Student: What catches my eye on this target is a tyrosine in one strand and a histidine in another, because a single strand of the binder lies against both. The target is tumor protein p53 inducible protein 3, from Amniota, and the binder is a 78-residue minibinder. Here are the two chains.
Target sequence: ADRLLRIAVRTNALLFLQRQGQYDPPPGASSILGLEASGHIAELGPACQGHWKIGDPAMVLLPGGGQAQYVTAPEEFLMPIPAGLTLFQAAAIPEAWLTAFQLLHLLGNVQAGDSVLIHAGSSGVGTAAIQLARMAGAIPLVTAGSQHKLQMAEKLGAAAGFNYKEEDFSEATLKFTKGAGVNLILDCIGGSFWEKNVNCLALDGHWILYGLMGGTDVSGPLFSKLIFKRGSLITTMLRSRDKKYKQRLVEAFTKQILPHFSTESPQRLLPVLDRVYPVTAIQEAHAYMESNKNVGKIVLELPQ
Starting binder: GLSDPGPDQVVLVADPDWAIEYMAKIDDDEERAEFFVSFMRGYGVSKEEARRIFADPEFRAELDRAIAEVRARRAAAR

This is the structural model for those sequences.
């Protein structure tokens, strides 16, 4: 075997499996799973205007088709891989961290001292949001369905965690915040959590709904509860946003957040990887994702 | 190219053998060094360390041998 290939480079272009059922592909998008990728630039279209060079490592959010040996992507969606991170780690960044950044900063306007309730705190988005909230000087609180997931969230800097299967997280949140409630809720659950969410929302709080894993329907006095809080219910679906919106999001994230993945501080950002599967084991990776036991991202490694 | 990109698009690759294949197309040693430095950042290697590796005589002997093998294979395929 060629010794050079083992010394210089290993194959580590990584495809990310998005959990099926979180959202539909946008019109015109590929039906192949794969919402993000990392790799090296191999070709540049003739109208590319950036400063990218062939060989540069990059990561990108995709509309789909990220499970191939190569992918095409708009130049304006490319992000440099932070110094010290590998392609494996970078493959876990685009979808989860762009979403968390959008939720916290663009929609939630998080401020230092804010309490932030993050449902599914051990998810890809949840693990990113904990770290971004901490970096902003906010106080992340999480919900999760197992003690293992809560322990991971606390290791990442969550100030408290609540097992929604074993306690009323709204009451626990109110107790922790001494009755004030949370300034911001990052909600991928929806229907089944609506009343508890509004009950623990602070005055003038922002409730950002970005997923419907707990159902689509609300029954009861949502509007009166929101009015008494002067609360905002803000919805979002990043995948369906147009190219210009995504370009602005990528630019802001690259400028404001990416430098913090390589800093020498206690608040250094790190993507959380659960498992790396060879692409030949994609059915096993799907089964593991569907078990809902993963913490952070599952990443596929293409063979050498 | 690998996948003919649109005008404002790029192609990303995941094949590590691609790096040797691409370096085999570069004649200028400084240009090859610059490519190697950028490529190695994807494996968490700093610019300074990548430059040190590229200058290492043992590594260079192995790299030059791999490039020669690629060039010989391409010549045989013509």
């Amino acid at each position: 075997a060629d010794r050079l290939l083992r010394i210089a480079v290993r194959t580590n272009a990584l495809l990310f499996l998005q959990r099926q059922g979180q959202y539909d592909p946008p019109p015109g998008a590929s039906s192949i799973l794969g919402l993000e990728a990392s790799g090296h630039i191999a070709e540049l279209g003739p109208a590319c205007q950036g400063h990218w060079k062939i060989g540069d490592p990059a990561m990108v959010l995709l509309p789909g088709g990220g499970q191939a040996q190569y992918v095409t992507a708009p130049e304006e969606f490319l992000m440099p891989i932070p110094a010290g991170l590998t392609l494996f780690q970078a493959a876990a960044i685009p979808e989860a961290w762009l979403t968390a950044f959008q939720l916290l900063h663009l929609l939630g306007n998080v401020q230092a001292g804010d309490s932030v309730l993050i449902h599914a705190g051990s998810s890809g988005v949840g693990t990113a949001a904990i770290q971004l909230a901490r970096m902003a000087g906010a106080i992340p609180l999480v919900t999760a369905g197992s003690q293992h997931k809560l322990q991971m969230a606390e290791k990442l800097g969550a100030a408290a965690g609540f097992n929604y299967k074993e306690e009323d997280f709204s009451e626990a949140t109110l107790k922790f915040t001494k009755g004030a409630g949370v300034n911001l809720i990052l909600d991928c659950i929806g229907g089944s959590f609506w009343e508890k969410n509004v009950n623990c929302l602070a005055l003038d709080g922002h409730w950002i709904l970005y997923g419907l894993m707990g159902g689509t329907d609300v029954s009861g006095p949502l509007f009166s509860k929101l009015i008494f809080k002067r609360g905002s219910l803000i919805t979002t679906m990043l995948r369906s946003r147009d190219k210009k919106y995504k370009q602005r999001l990528v630019e802001a994230f690259t400028k404001q957040i990416l430098p913090h993945f390589s800093t020498e501080s206690p608040q250094r950002l790190l993507p959380v990887l659960d498992r790396v599967y060879p692409v030949t084991a994609i059915q096993e990776a799907h089964a593991y994702m569907e078990s809902n036991k993963n913490v952070g991202k599952i990443v596929l490694e293409l063979p050498q | 190219g690998l996948s003919d990109p649109g005008p404002d698009q790029v192609v990303l690759v995941a094949d590590p053998d691609w790096a040797i294949e691409y370096m085999a197309k570069i004649d200028d040693d400084e240009e090859r060094a610059e490519f190697f430095v950028s490529f190695m950042r994807g494996y968490g290697v700093s610019k300074e360390e990548a430059r040190r590796i590229f200058a290492d005589p043992e590594f260079r002997a192995e790299l030059d041998r791999a490039i020669a093998e690629v060039r010989a294979r391409r010549a045989a395929a013509r």

Tutor: Those two are the target's Tyr70 and His40. The binder's first strand, Gln9 to Val13, pairs with the target backbone there, and its helices cover the ground on either side. One caution: structures and binding effects alike come from a prediction model's scoring of the interface, not from measurement. We call the best design so far the template, and each trial is compared with it.

Student: Start with L2K/Y22L. In the binder, Leu2 packs on the target's Tyr70, and Tyr22, in the first helix, packs on the target's Ile54. Which way does affinity shift?

Tutor: Downward, and the predicted drop is large, so the template stays as it is. The model no longer settles on a placement for the binder, so there are no new contacts to read. Lysine probably gives up greasy contact at Tyr70 and leucine loses an aromatic ring near Ile54, but the pair can't be split.

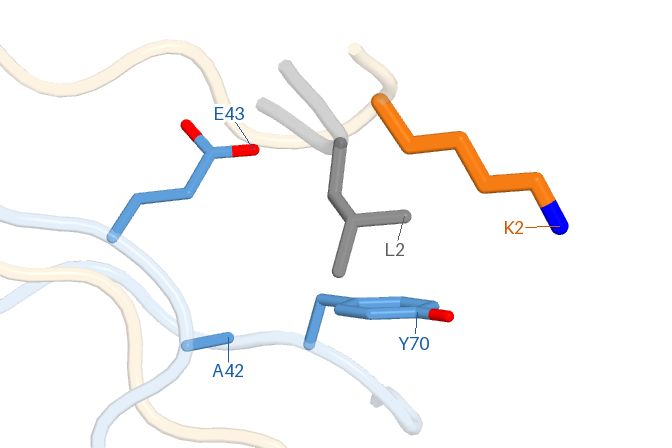
L2K in close-up, with the old side chain in gray, the new one in orange and the target's Ala42, Glu43 and Tyr70 in blue. Here and below, any dashes link polar atoms that lie close in one sampled model; the description keeps to bonds found in a majority of the models.

Student: Next, W18F/E58K. The binder's Trp18 packs on the target's Ala42, Ile54 and Gly55, while Glu58, in the last helix, has no steady contact. Is the binder improved?

Tutor: It appears so; binding is predicted to be better, and both replacements carry forward. Phe18 still packs on Ala42 and Ile54 but leaves Gly55, and Lys58 touches nothing steadily. Perhaps a smaller aromatic ring is enough here, though the contacts alone don't explain the gain.

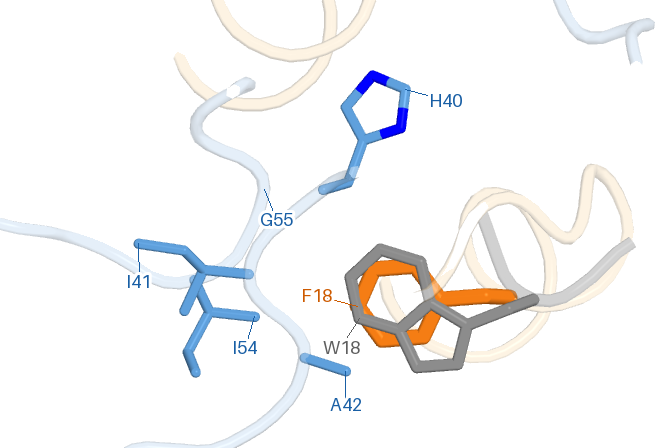
W18F in close-up, with the target's His40, Ile41, Ala42, Ile54 and Gly55.

Student: Now L12V/P16I. Leu12, mid-strand in the binder, packs on the target's Gly39, Ile41, Val60, Val71 and Leu78, and its backbone pairs with Val71. Pro16, in the loop after the strand, only grazes Arg10 and Gln304. Tell me plainly: help or harm?

Tutor: Harm, and a lot of it, by the prediction. The template is unchanged. No reliable docking emerges, so the new contacts can't be described. Valine is shorter than leucine and may fill that greasy pocket less well, but the proline change could equally be to blame.

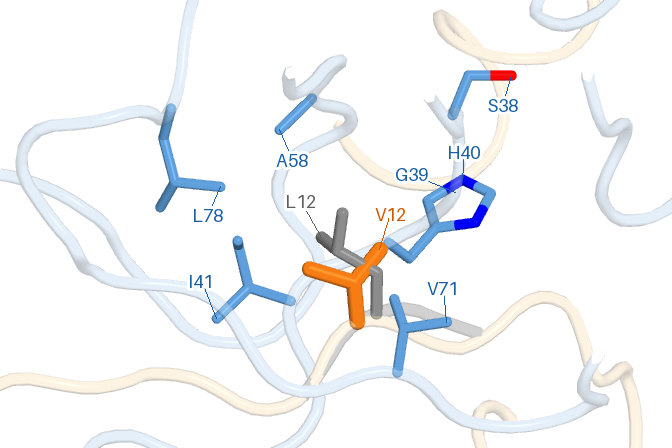
L12V in close-up, with the target's Ser38, Gly39, His40, Ile41, Ala58, Val71 and Leu78.

Student: V13T/R41Q, then. The binder's Val13 pairs through its backbone with the target's His40 and packs on Ala42. Arg41, in the second helix, packs on Pro57. I only have budget for variants that improve binding. Does this one qualify?

Tutor: It qualifies; binding is predicted to go up, and both replacements join the template. Thr13 keeps the backbone pairing, packs on His40, Ala42 and Tyr70, and its side chain hydrogen-bonds to the backbone of Gln69. Gln41 merely grazes Pro57 and Leu85. The binder's Asp15 also gains a hydrogen bond to Tyr70. A small polar side chain plausibly suits position 13, though the trial doesn't isolate it.

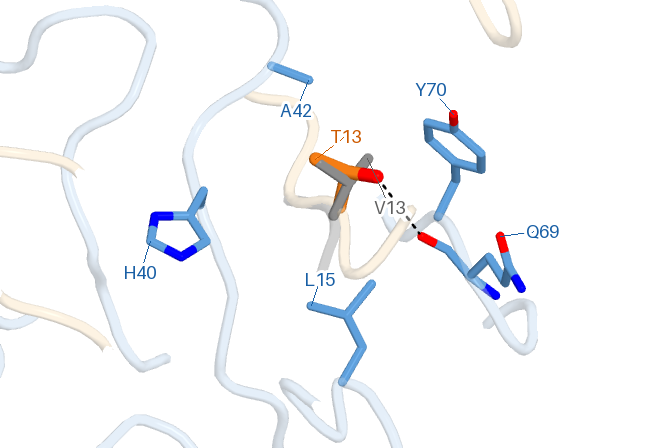
V13T in close-up, with the target's Leu15, His40, Ala42, Gln69 and Tyr70.

Student: Y43L/K58Y. Tyr43, at the end of the binder's second helix, packs on the target's Val9, and Lys58 still has no steady contact. Will the target be bound less tightly?

Tutor: Yes, less tightly, the model expects, so neither replacement is kept. Leu43 packs on Ala8 instead of Val9, and Tyr58 just brushes Ala1. Losing the aromatic ring at 43 may matter, but position 58 changed too.

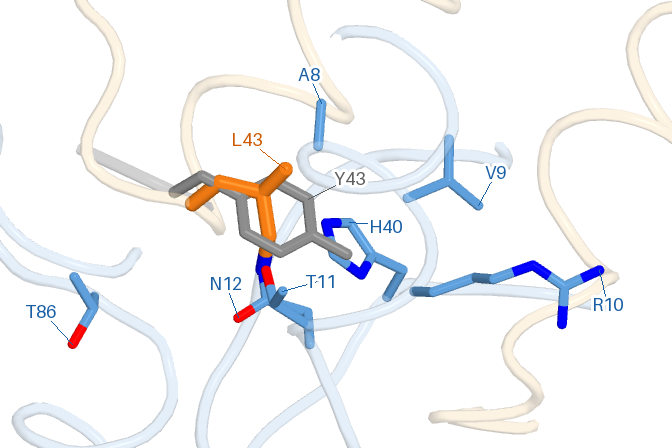
Y43L in close-up, with the target's Ala8, Val9, Arg10, Thr11, Asn12, His40 and Thr86.

Student: What if the ring stays? In P7D/Y43F, the binder's Pro7 pairs through its backbone with the target's Ala47 and Cys48, and Tyr43 packs on Val9 as before. Keep it or drop it?

Tutor: Drop it; predicted binding suffers. Asp7 packs on Pro46 and keeps the backbone bond to Ala47 but not the one to Cys48. Phe43 packs on Ala8, Thr11 and His40, which is more contact than before. So packing at 43 doesn't explain the loss; the missing hydroxyl or the change at 7 might.

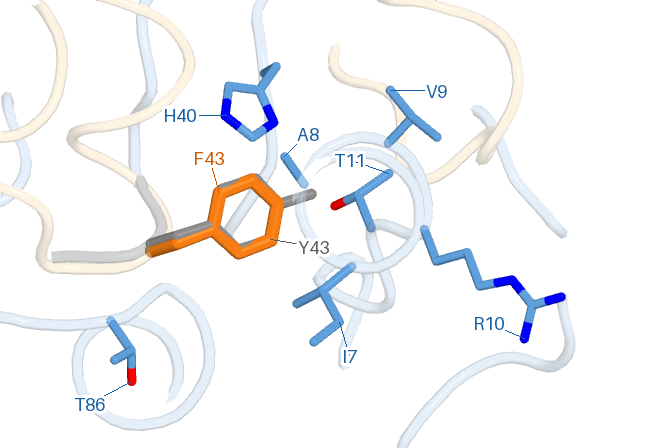
Y43F in close-up, with the target's Ile7, Ala8, Val9, Arg10, Thr11, His40 and Thr86.

Student: G1K/F35L. Gly1 of the binder touches nothing steadily, and Phe35, in the second helix, packs on the target's Ile54 and Gly55. Predict the direction.

Tutor: Downward; affinity is expected to fall, and the template stands. Lys1 does form a salt bridge with the target's Glu43, yet that doesn't rescue the design. Leu35 holds Ile54 but loses Gly55, perhaps because it lacks phenylalanine's broad, flat ring.

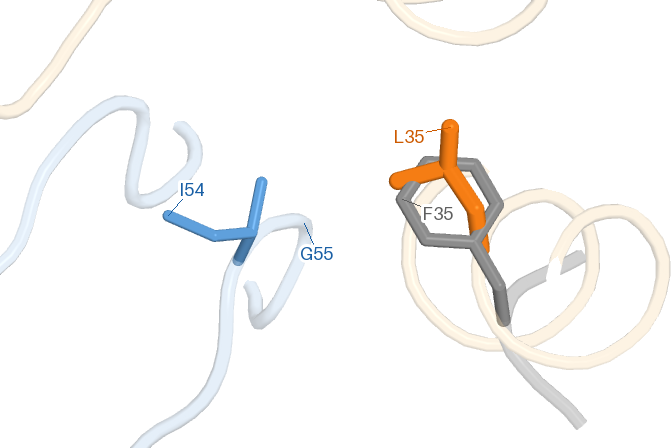
F35L in close-up, with the target's Ile54 and Gly55.

Student: Position 43 again, in Y43V/G44K. Tyr43 packs on the target's Val9, and the binder's Gly44 lightly touches Gly84, Leu85 and Thr86. Is this an improvement?

Tutor: It appears not; binding is predicted to be much worse, and the template is untouched. Neither Val43 nor Lys44 keeps a steady contact with the target. Valine is probably too small to replace tyrosine's reach, though the lysine may share the blame.

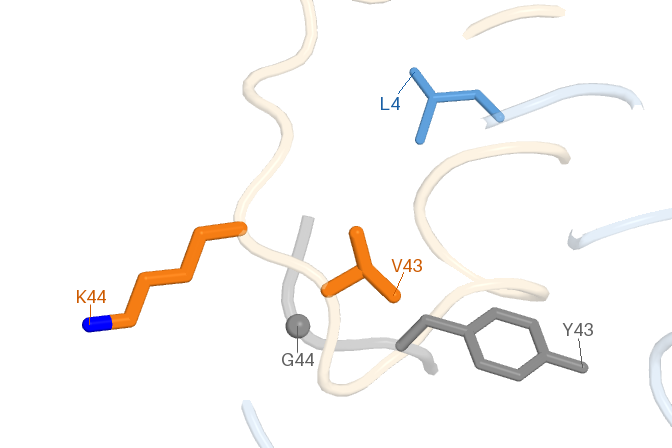
Y43V/G44K, with the old binder laid onto the new pose, beside the target's Leu4.

Student: G1Y/F18S. Gly1 is still idle, and the binder's Phe18 packs on the target's Ala42 and Ile54. Does it help or harm?

Tutor: It harms, severely by the prediction, and nothing is carried forward. The modelled complex is too uncertain to assign contacts. Serine is small and polar, so it likely can't replace a ring against Ala42 and Ile54, though Tyr1 came along with it.

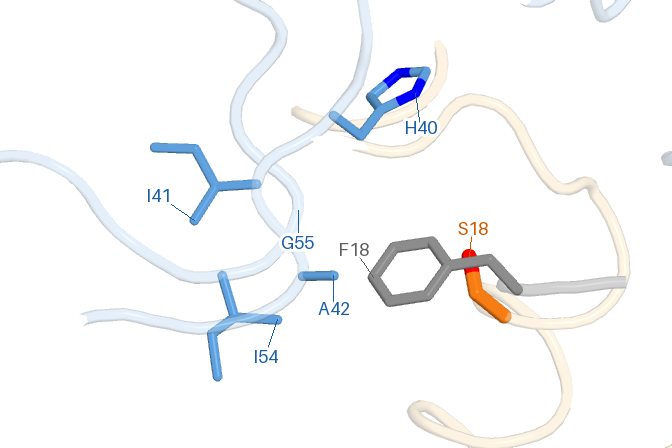
F18S in close-up, with the target's His40, Ile41, Ala42, Ile54 and Gly55.

Student: V11Y/G42Q. The binder's Val11 pairs with the target's Ala42 and Glu43 through its backbone and packs on Glu43 and Tyr70. Gly42 makes a backbone hydrogen bond with Leu87. Is this one worth my budget?

Tutor: It isn't; binding is predicted to go down sharply, so the template remains. Again the model can't place the binder with any certainty. Both new side chains are much bigger than the old ones, and crowding is a fair guess at either site.

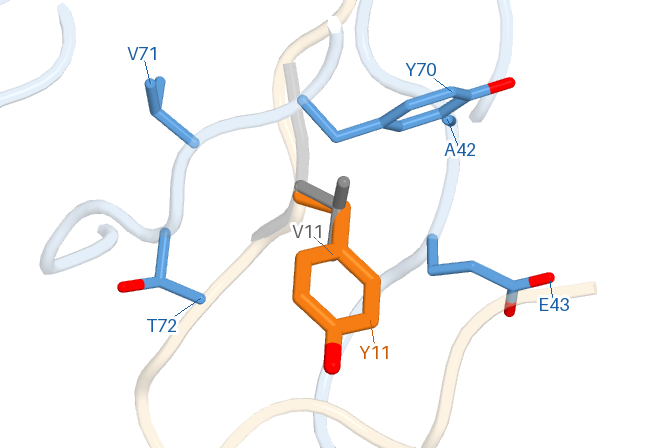
V11Y in close-up, with the target's Ala42, Glu43, Tyr70, Val71 and Thr72.

Student: D8G/F39I removes a charge. The binder's Asp8 forms a salt bridge with the target's Lys243 but sits near the like-charged Glu76, and its backbone bonds to Glu75. Phe39, in the second helix, packs on His40. Will the target be held less tightly?

Tutor: No, more tightly, according to the prediction, and both replacements enter the template. Gly8 keeps the backbone bond to Glu75 and adds one to Pro46. Ile39 still packs on His40, and its backbone now hydrogen-bonds to that residue. Relief from Glu76 may outweigh the lost salt bridge, but Ile39 could be the source of the gain.

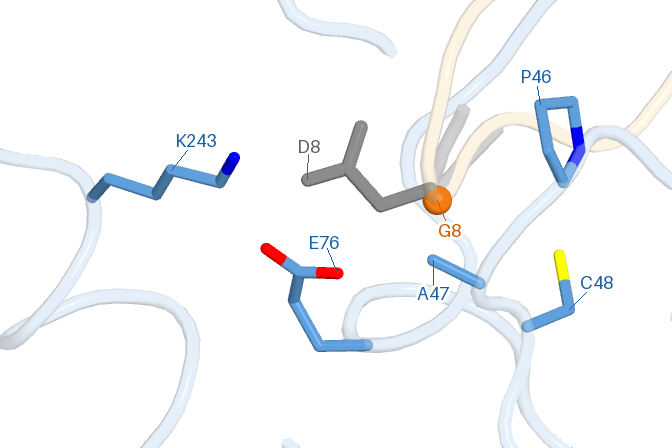
D8G in close-up, with the target's Pro46, Ala47, Cys48, Glu76 and Lys243.

Student: F18M/Y22M swaps two rings for flexible chains. The binder's Phe18 now packs on the target's His40 and Ala42, and Tyr22 on Ile54. Keep or drop?

Tutor: Drop it; the predicted loss is large. Met18 hardly meets Tyr70, Met22 moves to Ala42, and Asp15 loses its hydrogen bond to Tyr70. Methionine is greasy but not aromatic, so a ring seems to be wanted in at least one of these places.

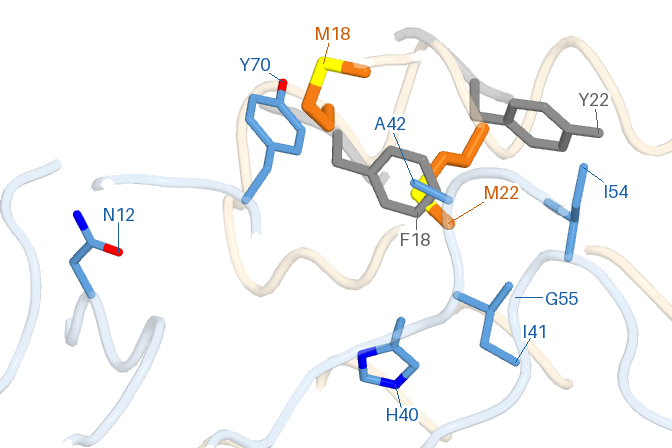
F18M/Y22M in close-up, with the target's Asn12, His40, Ile41, Ala42, Ile54, Gly55 and Tyr70.

Student: A14H/D17E. The binder's Ala14, just past the strand, packs on the target's Leu14 and pairs with Gln69 through its backbone. Asp17, at the start of the first helix, has no steady contact. Up or down?

Tutor: Upward; affinity is predicted to rise, and both replacements are carried forward. His14 keeps the Gln69 pairing, packs on Pro27 and Ser38, and its side chain hydrogen-bonds to the backbone of Ser38. Glu17 forms a salt bridge with Arg3. Opposite charges there are a likely help, but the whole pose shifts, so credit can't be divided.

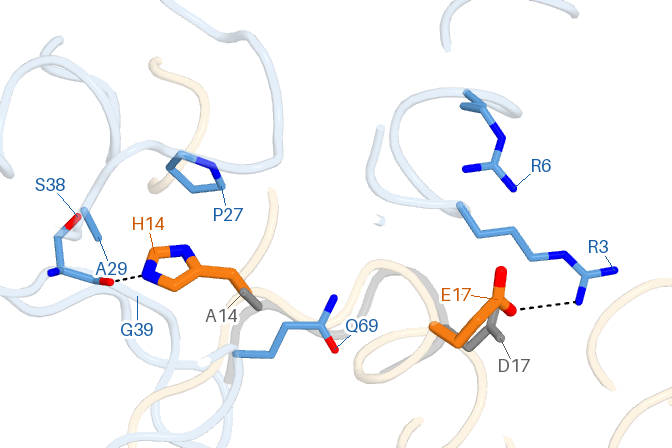
A14H/D17E in close-up, with the target's Arg3, Arg6, Pro27, Ala29, Ser38, Gly39 and Gln69.

Student: Q41I/G44Q. The binder's Gln41 grazes the target's Pro57 and Leu85, and Gly44 grazes Gly84, Leu85 and Thr86. Does the binder improve?

Tutor: It appears not; binding is predicted to worsen, so the template stays. Ile41 packs on Pro57, and the Gln44 side chain hydrogen-bonds to the backbone of Gly84 and Leu85. Elsewhere, though, Phe18 leaves Ile54 and Gly42 loses its backbone bond to Leu87. Those losses may outweigh the local gains.

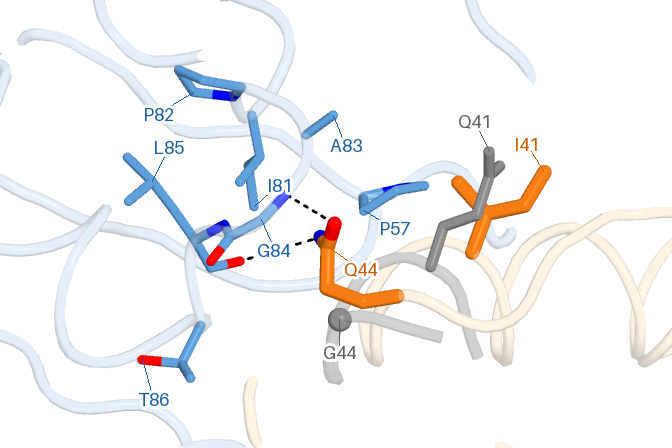
G44Q/Q41I in close-up, with the target's Pro57, Ile81, Pro82, Ala83, Gly84, Leu85 and Thr86.

Student: P16I/F18L. The binder's Pro16 now makes a backbone hydrogen bond with the target's Arg3, and Phe18 packs on Ala42 and Ile54. Plainly, help or harm?

Tutor: Harm, with a large predicted loss, and neither replacement is kept. No dependable pose remains to inspect. Leucine is greasy but has no ring, which may be the trouble at 18, while the isoleucine at 16 is an equally open suspect.

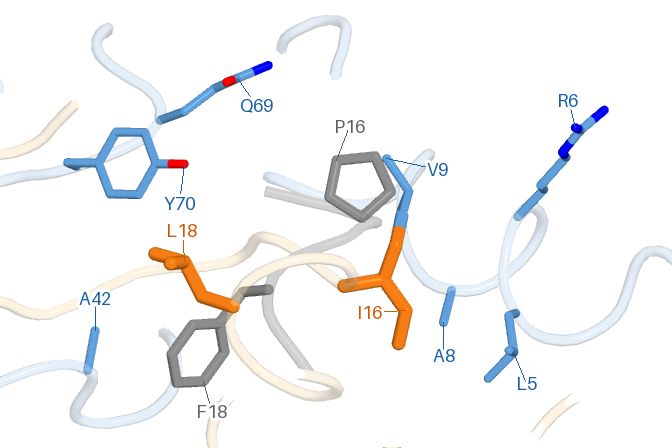
P16I/F18L in close-up, with the target's Leu5, Arg6, Ala8, Val9, Ala42, Gln69 and Tyr70.

Student: So which design ends up best?

Tutor: The one from the A14H/D17E trial, predicted to bind far better than the start. It carries D8G, V13T, A14H, D17E, W18F, F39I, R41Q and E58K.
Final binder: GLSDPGPGQVVLTHDPEFAIEYMAKIDDDEERAEFFVSIMQGYGVSKEEARRIFADPKFRAELDRAIAEVRARRAAAR

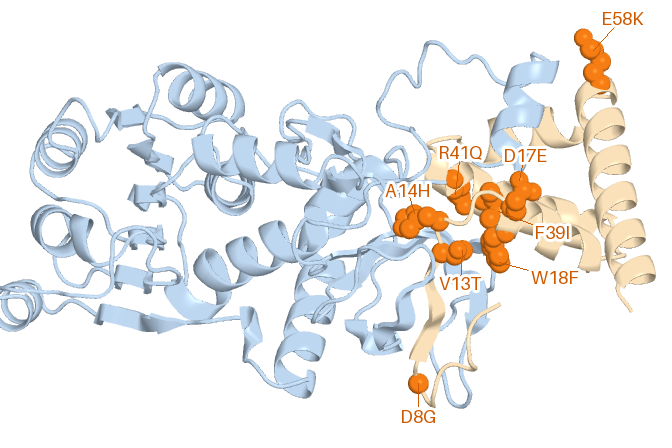
The whole final complex, with the target in pale blue, the binder in pale orange and the side chains that differ from the start as orange spheres.

Student: What does this target want from a binder, then?

Tutor: The predictions favor a strand at positions 9 to 13 that pairs with the target's backbone, with leucine at 12 in the greasy pocket and a modest side chain at 11. Threonine at 13 fits beside His40 and Tyr70 and reaches Gln69. Next to it, histidine at 14 and glutamate at 17 look favorable as a pair, the latter answering Arg3's positive charge.

On the helices, the clearest preference is for an aromatic at 18. Phenylalanine came in with a gain, while serine, methionine and leucine each came with a large loss, always alongside another change. Aromatics at 22 and 35 also look worth keeping, as does tyrosine at 43, where leucine, phenylalanine and valine all accompanied losses. Glycine at 8 avoids a negative charge near Glu76.

What the predictions advise against is lysine at 2, where Tyr70 offers a greasy surface, isoleucine in place of Pro16, and bulk at Gly42 or Gly44. Those warnings come from paired replacements, so treat them as leanings. And a new contact isn't enough by itself: the salt bridge from Lys1 and the hydrogen bonds from Gln44 both appeared in designs predicted to bind worse.